# Designing a minibinder against a transglycosylase SLT domain protein

The target was a transglycosylase SLT domain-containing protein from Halomonadaceae.

Target sequence: MPTSLTQTLEAVVEAPRSAEAIWAARQWVTRMEPRLARFIGDADLRRRLLERVYHEAALAGLPPALVMAVIQVESAFEAEAVSHAGARGLMQVMPFWVDELGRAQDDLLDPWLNLRYGCTILAHYLDAEHGDVTRALVRYNGSHGETWYPERVMRAWLGRWHIPGPDNLPRDTAQR

Starting binder: DEDIDESIRLLKSVVEMLKTGDGLSDSNKKSFRKLFEDELKRVKKAAKGNPAVEKELKKLEKAFDEIVKRN

Structure prediction before any mutation:
Amino acid sequence: MPTSLTQTLEAVVEAPRSAEAIWAARQWVTRMEPRLARFIGDADLRRRLLERVYHEAALAGLPPALVMAVIQVESAFEAEAVSHAGARGLMQVMPFWVDELGRAQDDLLDPWLNLRYGCTILAHYLDAEHGDVTRALVRYNGSHGETWYPERVMRAWLGRWHIPGPDNLPRDTAQR
Amino acid sequence: DEDIDESIRLLKSVVEMLKTGDGLSDSNKKSFRKLFEDELKRVKKAAKGNPAVEKELKKLEKAFDEIVKRN
């Protein structure tokens, strides 16, 4: 088990956030909230989930829109989903991750713990694959040689959860 | 239609990602290109007889082709 993965899961303490970071999170939540309504009818639950996804993605160094896409494909936002193979919760985390990290009491159906595990695992694979999202997603799902899973995630990511930014300037523009 | 809107957003997002594509691996670029091509085929079929959408799709296809030529 990588030291950084173990350290992330055992010692994460929420640091105080700047006013700018709080504002950015609120703007993202406001933009995403209507898009989540087709999956979750309760507005307060939508807001709390989006706030937590933004936070956990930031801690893991992941785009929050990518995390939303993985949740959509893995569980359709069903926090108590369990696959026949035993994958659990929002991000369909396999129970062996609990055993590997020595946290026997962790409940992967707790949505906030599930997000912590899933984001940490995805970030680990993304780092191992040197930023290659397609390859990281193959490893996350365990689908050797198949492209259906990365394709499904990337479709949700780029078609639903990604916000094309007016502030996303091309590097050729930045040569000024 | 929401499905068509999401398809157009996907096509726009792919063009944006490929245009600003510093740091994208060859594998990522191939995945983005395939995603665009597959989605364009699908949405062209769904948008048959809708001139506004067909016009937008032509613009996106042209932008995509220009990016692929440069890379």

Every structure and every effect on binding described here was computed by a predictive model, not measured.

## Round 1

With aspartate in place of Glu6 and methionine in place of Leu10, both in the binder's first helix, the predicted hold on the target loosened. Glu6 had formed salt bridges with the target's Arg38 and Arg160, whereas the shorter aspartate reached only Arg160. Methionine kept leucine's contacts with target Arg155, Leu158 and Gly159. Reduced reach may have mattered, but neither substitution was tested alone. The starting binder remained the working design.

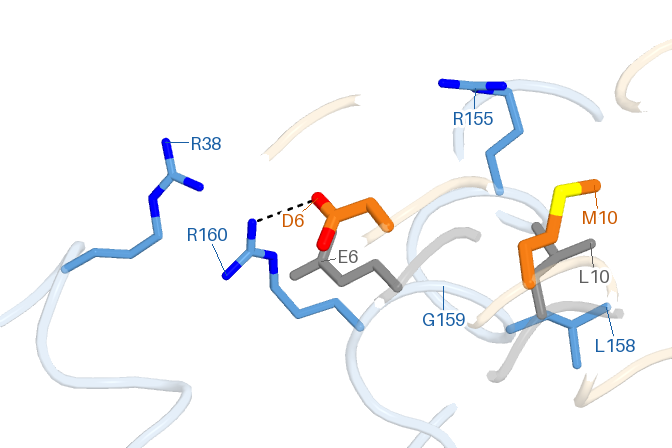
Methionine in place of Leu10 and aspartate in place of Glu6 near target Arg38, Arg155, Leu158, Gly159 and Arg160, with old side chains gray, new ones orange and target residues blue. These views use one predicted model apiece and draw its polar contacts as dashes; the description keeps to bonds found in a majority of the models.

## Round 2

Given aspartate in place of Glu6 and leucine in place of Phe32, the binder was expected to bind less tightly. Aspartate again missed the target's Arg38. In the second helix, Phe32 had lain against target Met154 and Leu158, and the smaller leucine touched only Met154, probably leaving this hydrophobic patch less well covered. Both substitutions were dropped.

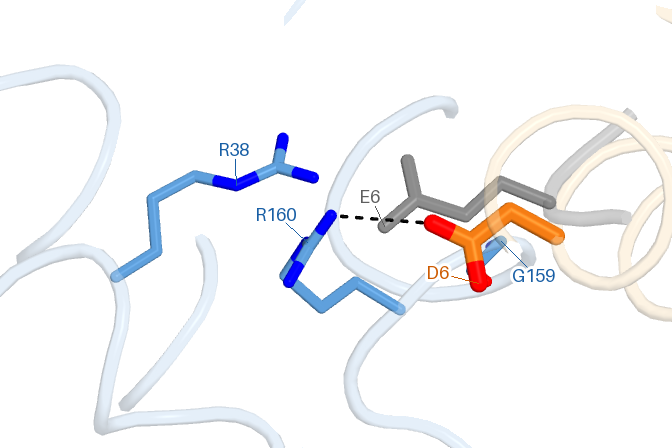
Aspartate in place of Glu6, with target Arg38, Gly159 and Arg160.

## Round 3

By the model's reckoning, the variant with aspartate in place of Asn28 and phenylalanine in place of Leu35, both in the second helix, was a far weaker binder. It could not be placed reliably, so I can only reason from the old contacts. Asn28 had hydrogen-bonded to the backbone of target Val133 and Thr134, beside Asp132. Aspartate lacks the amide's donor group and would bring like charges together. Phenylalanine may also have crowded Leu35's site against target Met154 and Arg155. The working design stood.

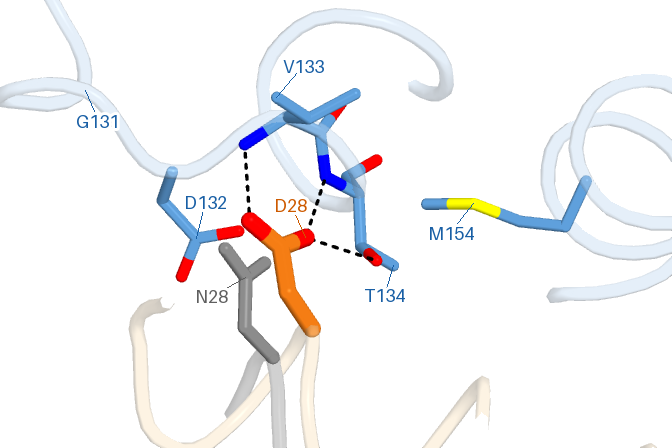
Aspartate in place of Asn28, with target Gly131, Asp132, Val133, Thr134 and Met154.

## Round 4

With glutamine in place of Glu2 and methionine in place of Asn28, the modelled grip slackened. Near the start of the first helix, neutral glutamine only grazed target Arg38, where glutamate had made a salt bridge. Methionine rested against target Asp132 and Val133 but could not reproduce asparagine's backbone hydrogen bonds. Either loss could account for the result, and neither substitution was kept.

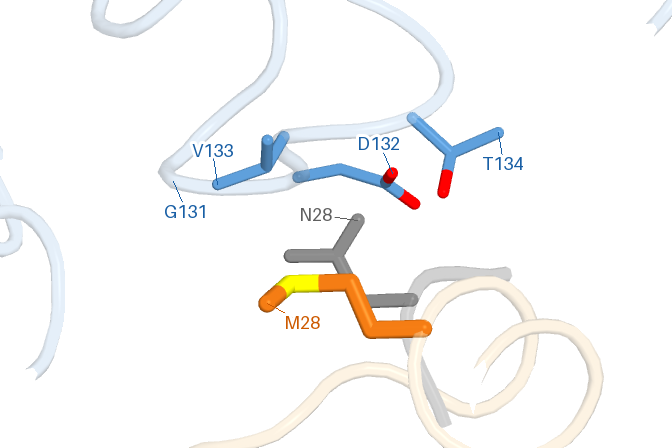
Methionine in place of Asn28, with target Gly131, Asp132, Val133 and Thr134.

## Round 5

Carrying alanine in place of Val14, lysine in place of Gly23 and alanine in place of Val43, the binder was predicted to bind more tightly. The contacts hardly explain why. Position 14, in the first helix, only brushed target Leu158 before and after, while loop position 23 and second-helix position 43 never steadily engaged the target. Elsewhere, the binder's Lys34 gained packing against target Glu151. This variant became the working design.

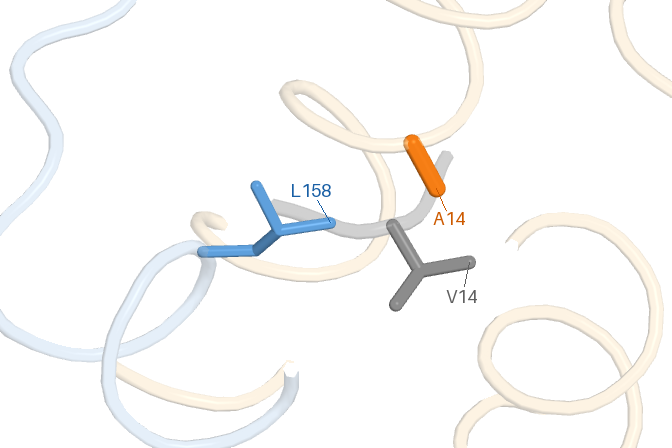
Alanine in place of Val14, with target Leu158.

## Round 6

The model judged the variant with glutamate in place of Asp3 and alanine in place of Ser27 a stronger binder than the working design. Position 3, in the first helix, had no lasting target contact in either form. Early in the second helix, alanine settled against target Asp132, which serine had only skimmed. The binder's Met17 picked up target Leu169, although its Ser25 and Asn28 lost hydrogen bonds to target Asp132 and Thr134, respectively. A small methyl group may suit that edge, but the effects were mixed. Both substitutions were carried forward.

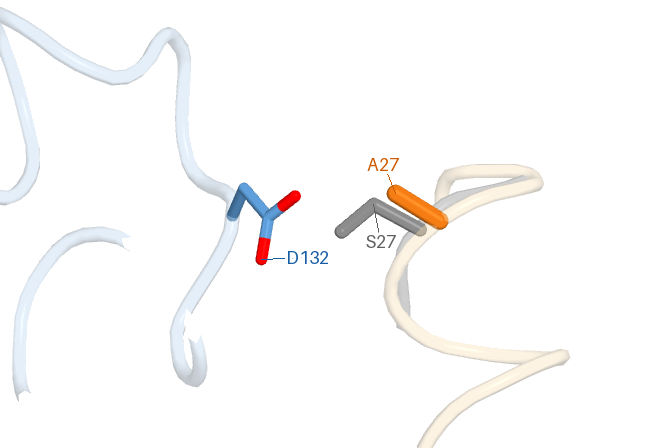
Alanine in place of Ser27 beside target Asp132, with the old binder laid onto the new pose.

## Round 7

With glutamate in place of Leu10 and tyrosine in place of Glu39, the computed hold weakened sharply. No dependable pose emerged. Glutamate would put a charge where leucine had covered target Leu158 and Gly159, and tyrosine would remove the second helix's salt bridge to target Arg155. Both are plausible liabilities, and the pair was discarded.

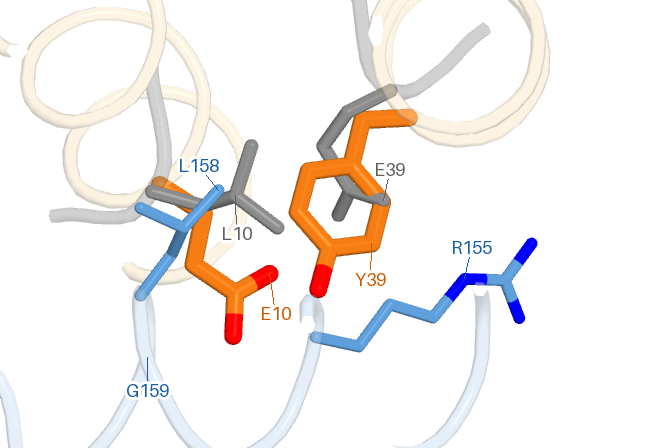
Glutamate in place of Leu10 and tyrosine in place of Glu39, with target Arg155, Leu158 and Gly159.

## Round 8

Following the introduction of aspartate in place of Glu16 and glutamine in place of Thr20, the binder was expected to bind more tightly. Both sit late in the first helix, facing a target loop. Aspartate preserved the hydrogen bond to target His162 and the packing against Pro164. Glutamine lay against target Leu169, which threonine had scarcely reached, so its extra length may have helped. Both entered the working design.

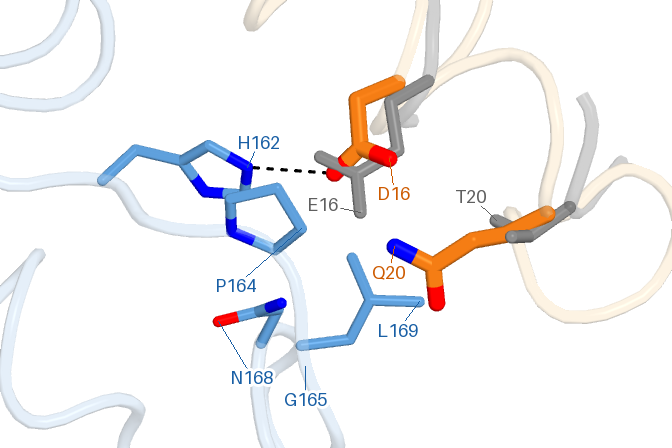
Aspartate in place of Glu16 and glutamine in place of Thr20, with target His162, Pro164, Gly165, Asn168 and Leu169.

## Round 9

The next variant had isoleucine in place of Glu6, isoleucine in place of Ser25, arginine in place of Leu35 and asparagine in place of Asp65, and the model rated it a far weaker binder. It found no convincing placement. Ser25, in the loop, and Asp65, in the third helix, had lacked steady target contacts, while Glu6 had paired with target Arg160. My main suspect is arginine, which would bring a charge onto target Met154 and Leu158, close to the positive Arg155. Nothing was retained.

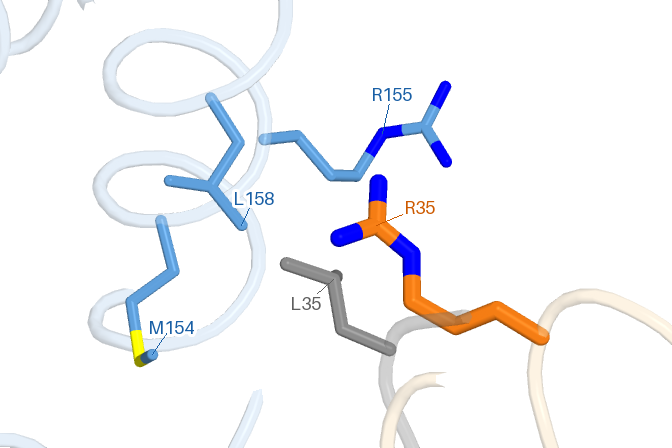
Arginine in place of Leu35 near target Met154, Arg155 and Leu158, with the variant laid onto the earlier design's pose.

## Round 10

With isoleucine in place of Glu6, asparagine in place of Arg9, valine in place of Leu10 and lysine in place of Asp38, the predicted hold tightened. In the second helix, lysine formed a salt bridge with target Glu151, where aspartate had made no stable contact. In the first, asparagine kept the hydrogen bond to the backbone of target Gly159 while removing a positive charge from an arginine-rich neighbourhood. Valine still covered target Leu158 and Gly159 but no longer packed against Arg155.

Isoleucine gave up the salt bridge to target Arg160 and made only glancing contact. However, the binder's Glu2 now paired with Arg160, and its Glu3 and Ser7 engaged Arg155. The substitutions may together have allowed this exchange of partners, and all were adopted.

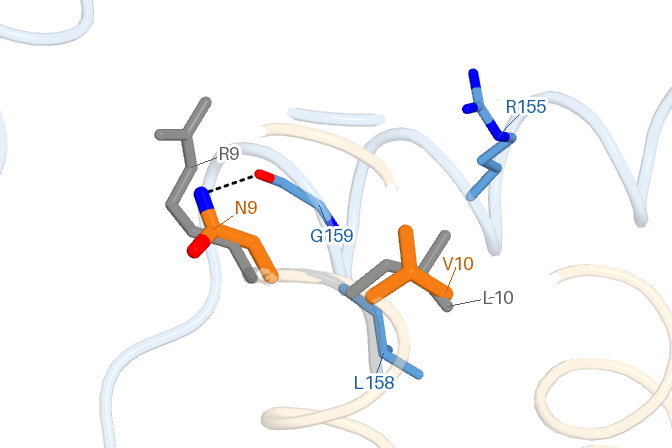
Valine in place of Leu10 and asparagine in place of Arg9, with target Arg155, Leu158 and Gly159.

## Round 11

With glutamate back in place of Ile6 and lysine in place of Met17, the binder was predicted to bind less tightly. This was despite glutamate forming salt bridges with target Arg155 and Arg160. Met17 had nestled among target Trp157, His162, Asn168 and Leu169, whereas lysine touched only Trp157 and Leu158. The binder's Asp16 and Gln20 also lost contacts with the target loop, suggesting that methionine helped seat this end of the helix. The working design was unchanged.

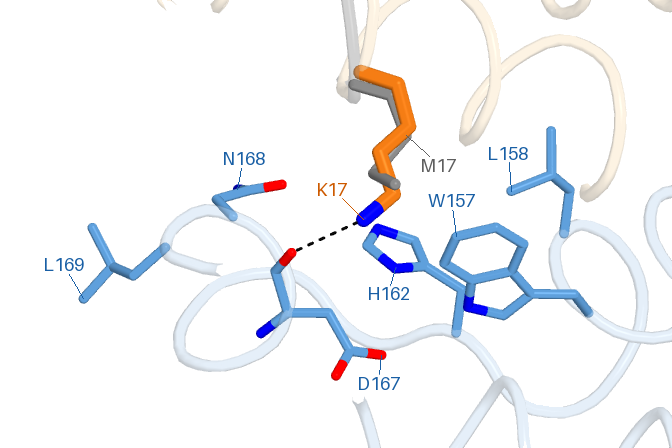
Lysine in place of Met17, with target Trp157, Leu158, His162, Asp167, Asn168 and Leu169.

## Round 12

By the model's estimate, restoring leucine in place of Val10, glutamate in place of Asp16 and serine in place of Ala27 made a weaker binder. Leucine regained target Arg155, glutamate traded packing on Pro164 for a hydrogen bond to the Gly165 backbone, and serine hydrogen-bonded to Asp132. Meanwhile, the binder's Ser7 lost target Arg155, and its Met17 and Gln20 lost Asn168. The local gains apparently failed to offset these losses, and the reversions were dropped.

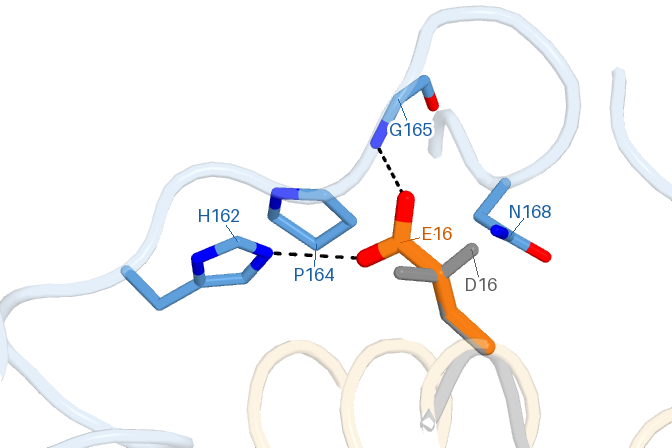
Glutamate in place of Asp16 near target His162, Pro164, Gly165 and Asn168, with the old binder laid onto the new pose.

## Round 13

With glutamine in place of Met17, methionine in place of Ala27 and tyrosine in place of Phe32, the modelled hold loosened greatly. The binder shifted on the target. Glutamine left methionine's niche for target Pro170, position 27 moved from target Asp132 to Thr134, and tyrosine kept Met154 and Leu158 but lost Phe32's contact with Trp157. Added polarity at positions 17 and 32 probably suited this hydrophobic surface poorly. The variant was set aside.

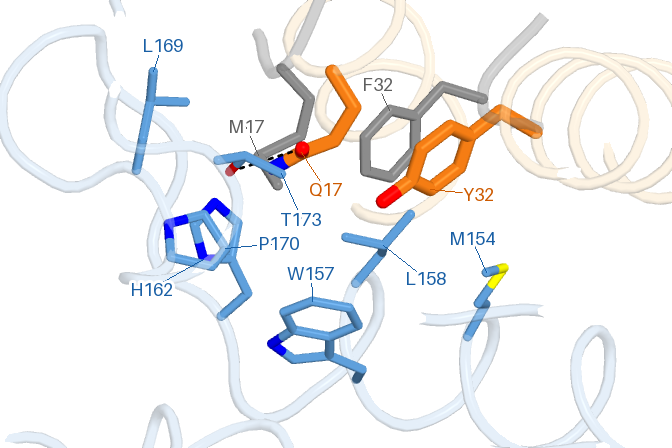
Glutamine in place of Met17 and tyrosine in place of Phe32, with target Met154, Trp157, Leu158, His162, Leu169, Pro170 and Thr173.

## Round 14

Given valine in place of Asp16, histidine in place of Ala27, tyrosine in place of Ser31 and arginine in place of Lys38, the binder was expected to bind far less tightly. Again the pose moved. Valine lost the hydrogen bond to target His162, histidine only brushed Asp132, and arginine did not maintain the bridge to Glu151. Tyrosine leaned on target Thr134 and Met154, replacing serine's hydrogen bond to Thr134. The bulky rings may have displaced the second helix. None of these substitutions was kept.

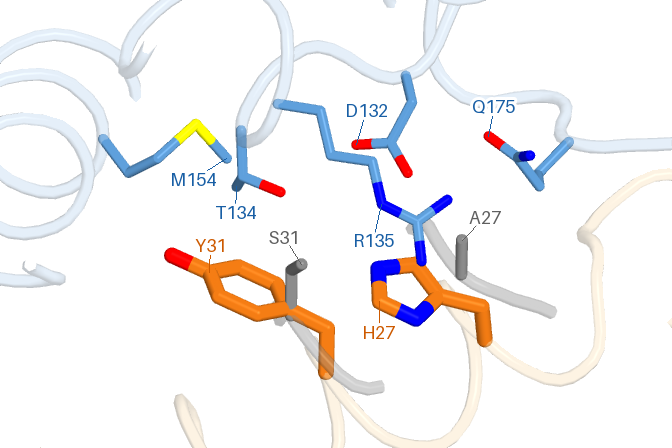
Tyrosine in place of Ser31 and histidine in place of Ala27, with target Asp132, Thr134, Arg135, Met154 and Gln175.

## Round 15

In the model's view, the variant with leucine in place of Ser13, arginine in place of Ala27, isoleucine in place of Asn28 and valine in place of Leu35 was a far weaker binder. Its position could not be resolved with confidence. Ser13, midway along the first helix, had hydrogen-bonded to the backbone of target Leu158, and Asn28 to that of Gly131 and Val133. Neither hydrophobic side chain could do likewise. Arginine might also crowd Ala27's site, and valine fall short of target Met154 and Leu158. The working design stayed.

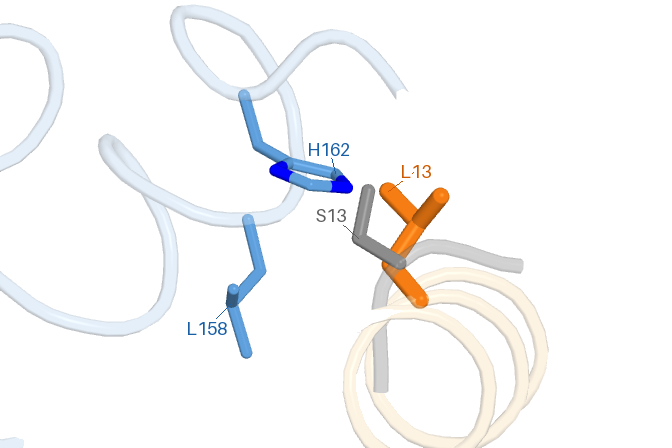
Leucine in place of Ser13, with target Leu158 and His162.

## The final design

The best design came from round 10 and combined the substitutions of rounds 5, 6, 8 and 10. It was predicted to bind far better than the start, with a confidently modelled interface.

Final binder: DEEIDISINVLKSAVDMLKQGDKLSDANKKSFRKLFEKELKRAKKAAKGNPAVEKELKKLEKAFDEIVKRN

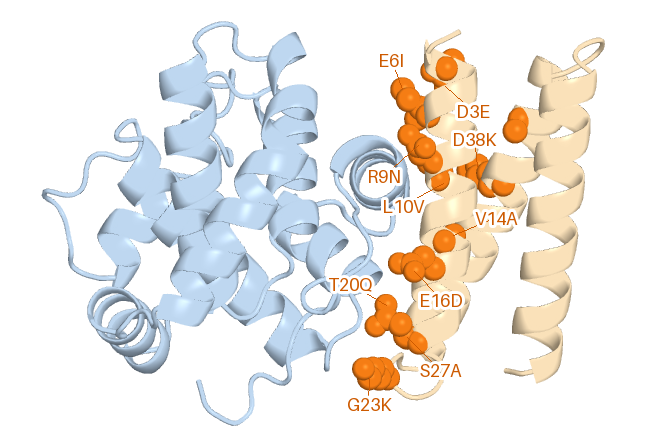
The final complex, with the target pale blue, the binder pale orange and side chains that differ from the start shown as orange spheres.

## What this target wants

Because substitutions always came in groups, preferences at single positions remain inferences. The predictions favored a hydrophobic centre, with binder Val10, Met17, Phe32 and Leu35 covering target Met154, Trp157, Leu158, Gly159 and Leu169. Fit seemed to matter as well as hydrophobicity, since even nonpolar replacements at positions 32 and 35 appeared only in variants predicted to be weaker.

Around that centre, the model favored compact hydrogen-bonding side chains. Binder Asn9, Ser13 and Asn28 engaged the target backbone, Ser31 met Thr134, and Asp16 met His162, while the longer Gln20 reached Asn168 and Leu169. At the rim, it favored complementary charges: binder Glu2, Glu3 and Glu39 facing target Arg38, Arg155 and Arg160, and binder Lys38 facing target Glu151. Position 6 did not need an acid in the final arrangement.

The predictions argued against charged or polar groups in the hydrophobic centre, bulky residues at binder positions 27 and 31, and giving up the backbone hydrogen bonds of Ser13 and Asn28.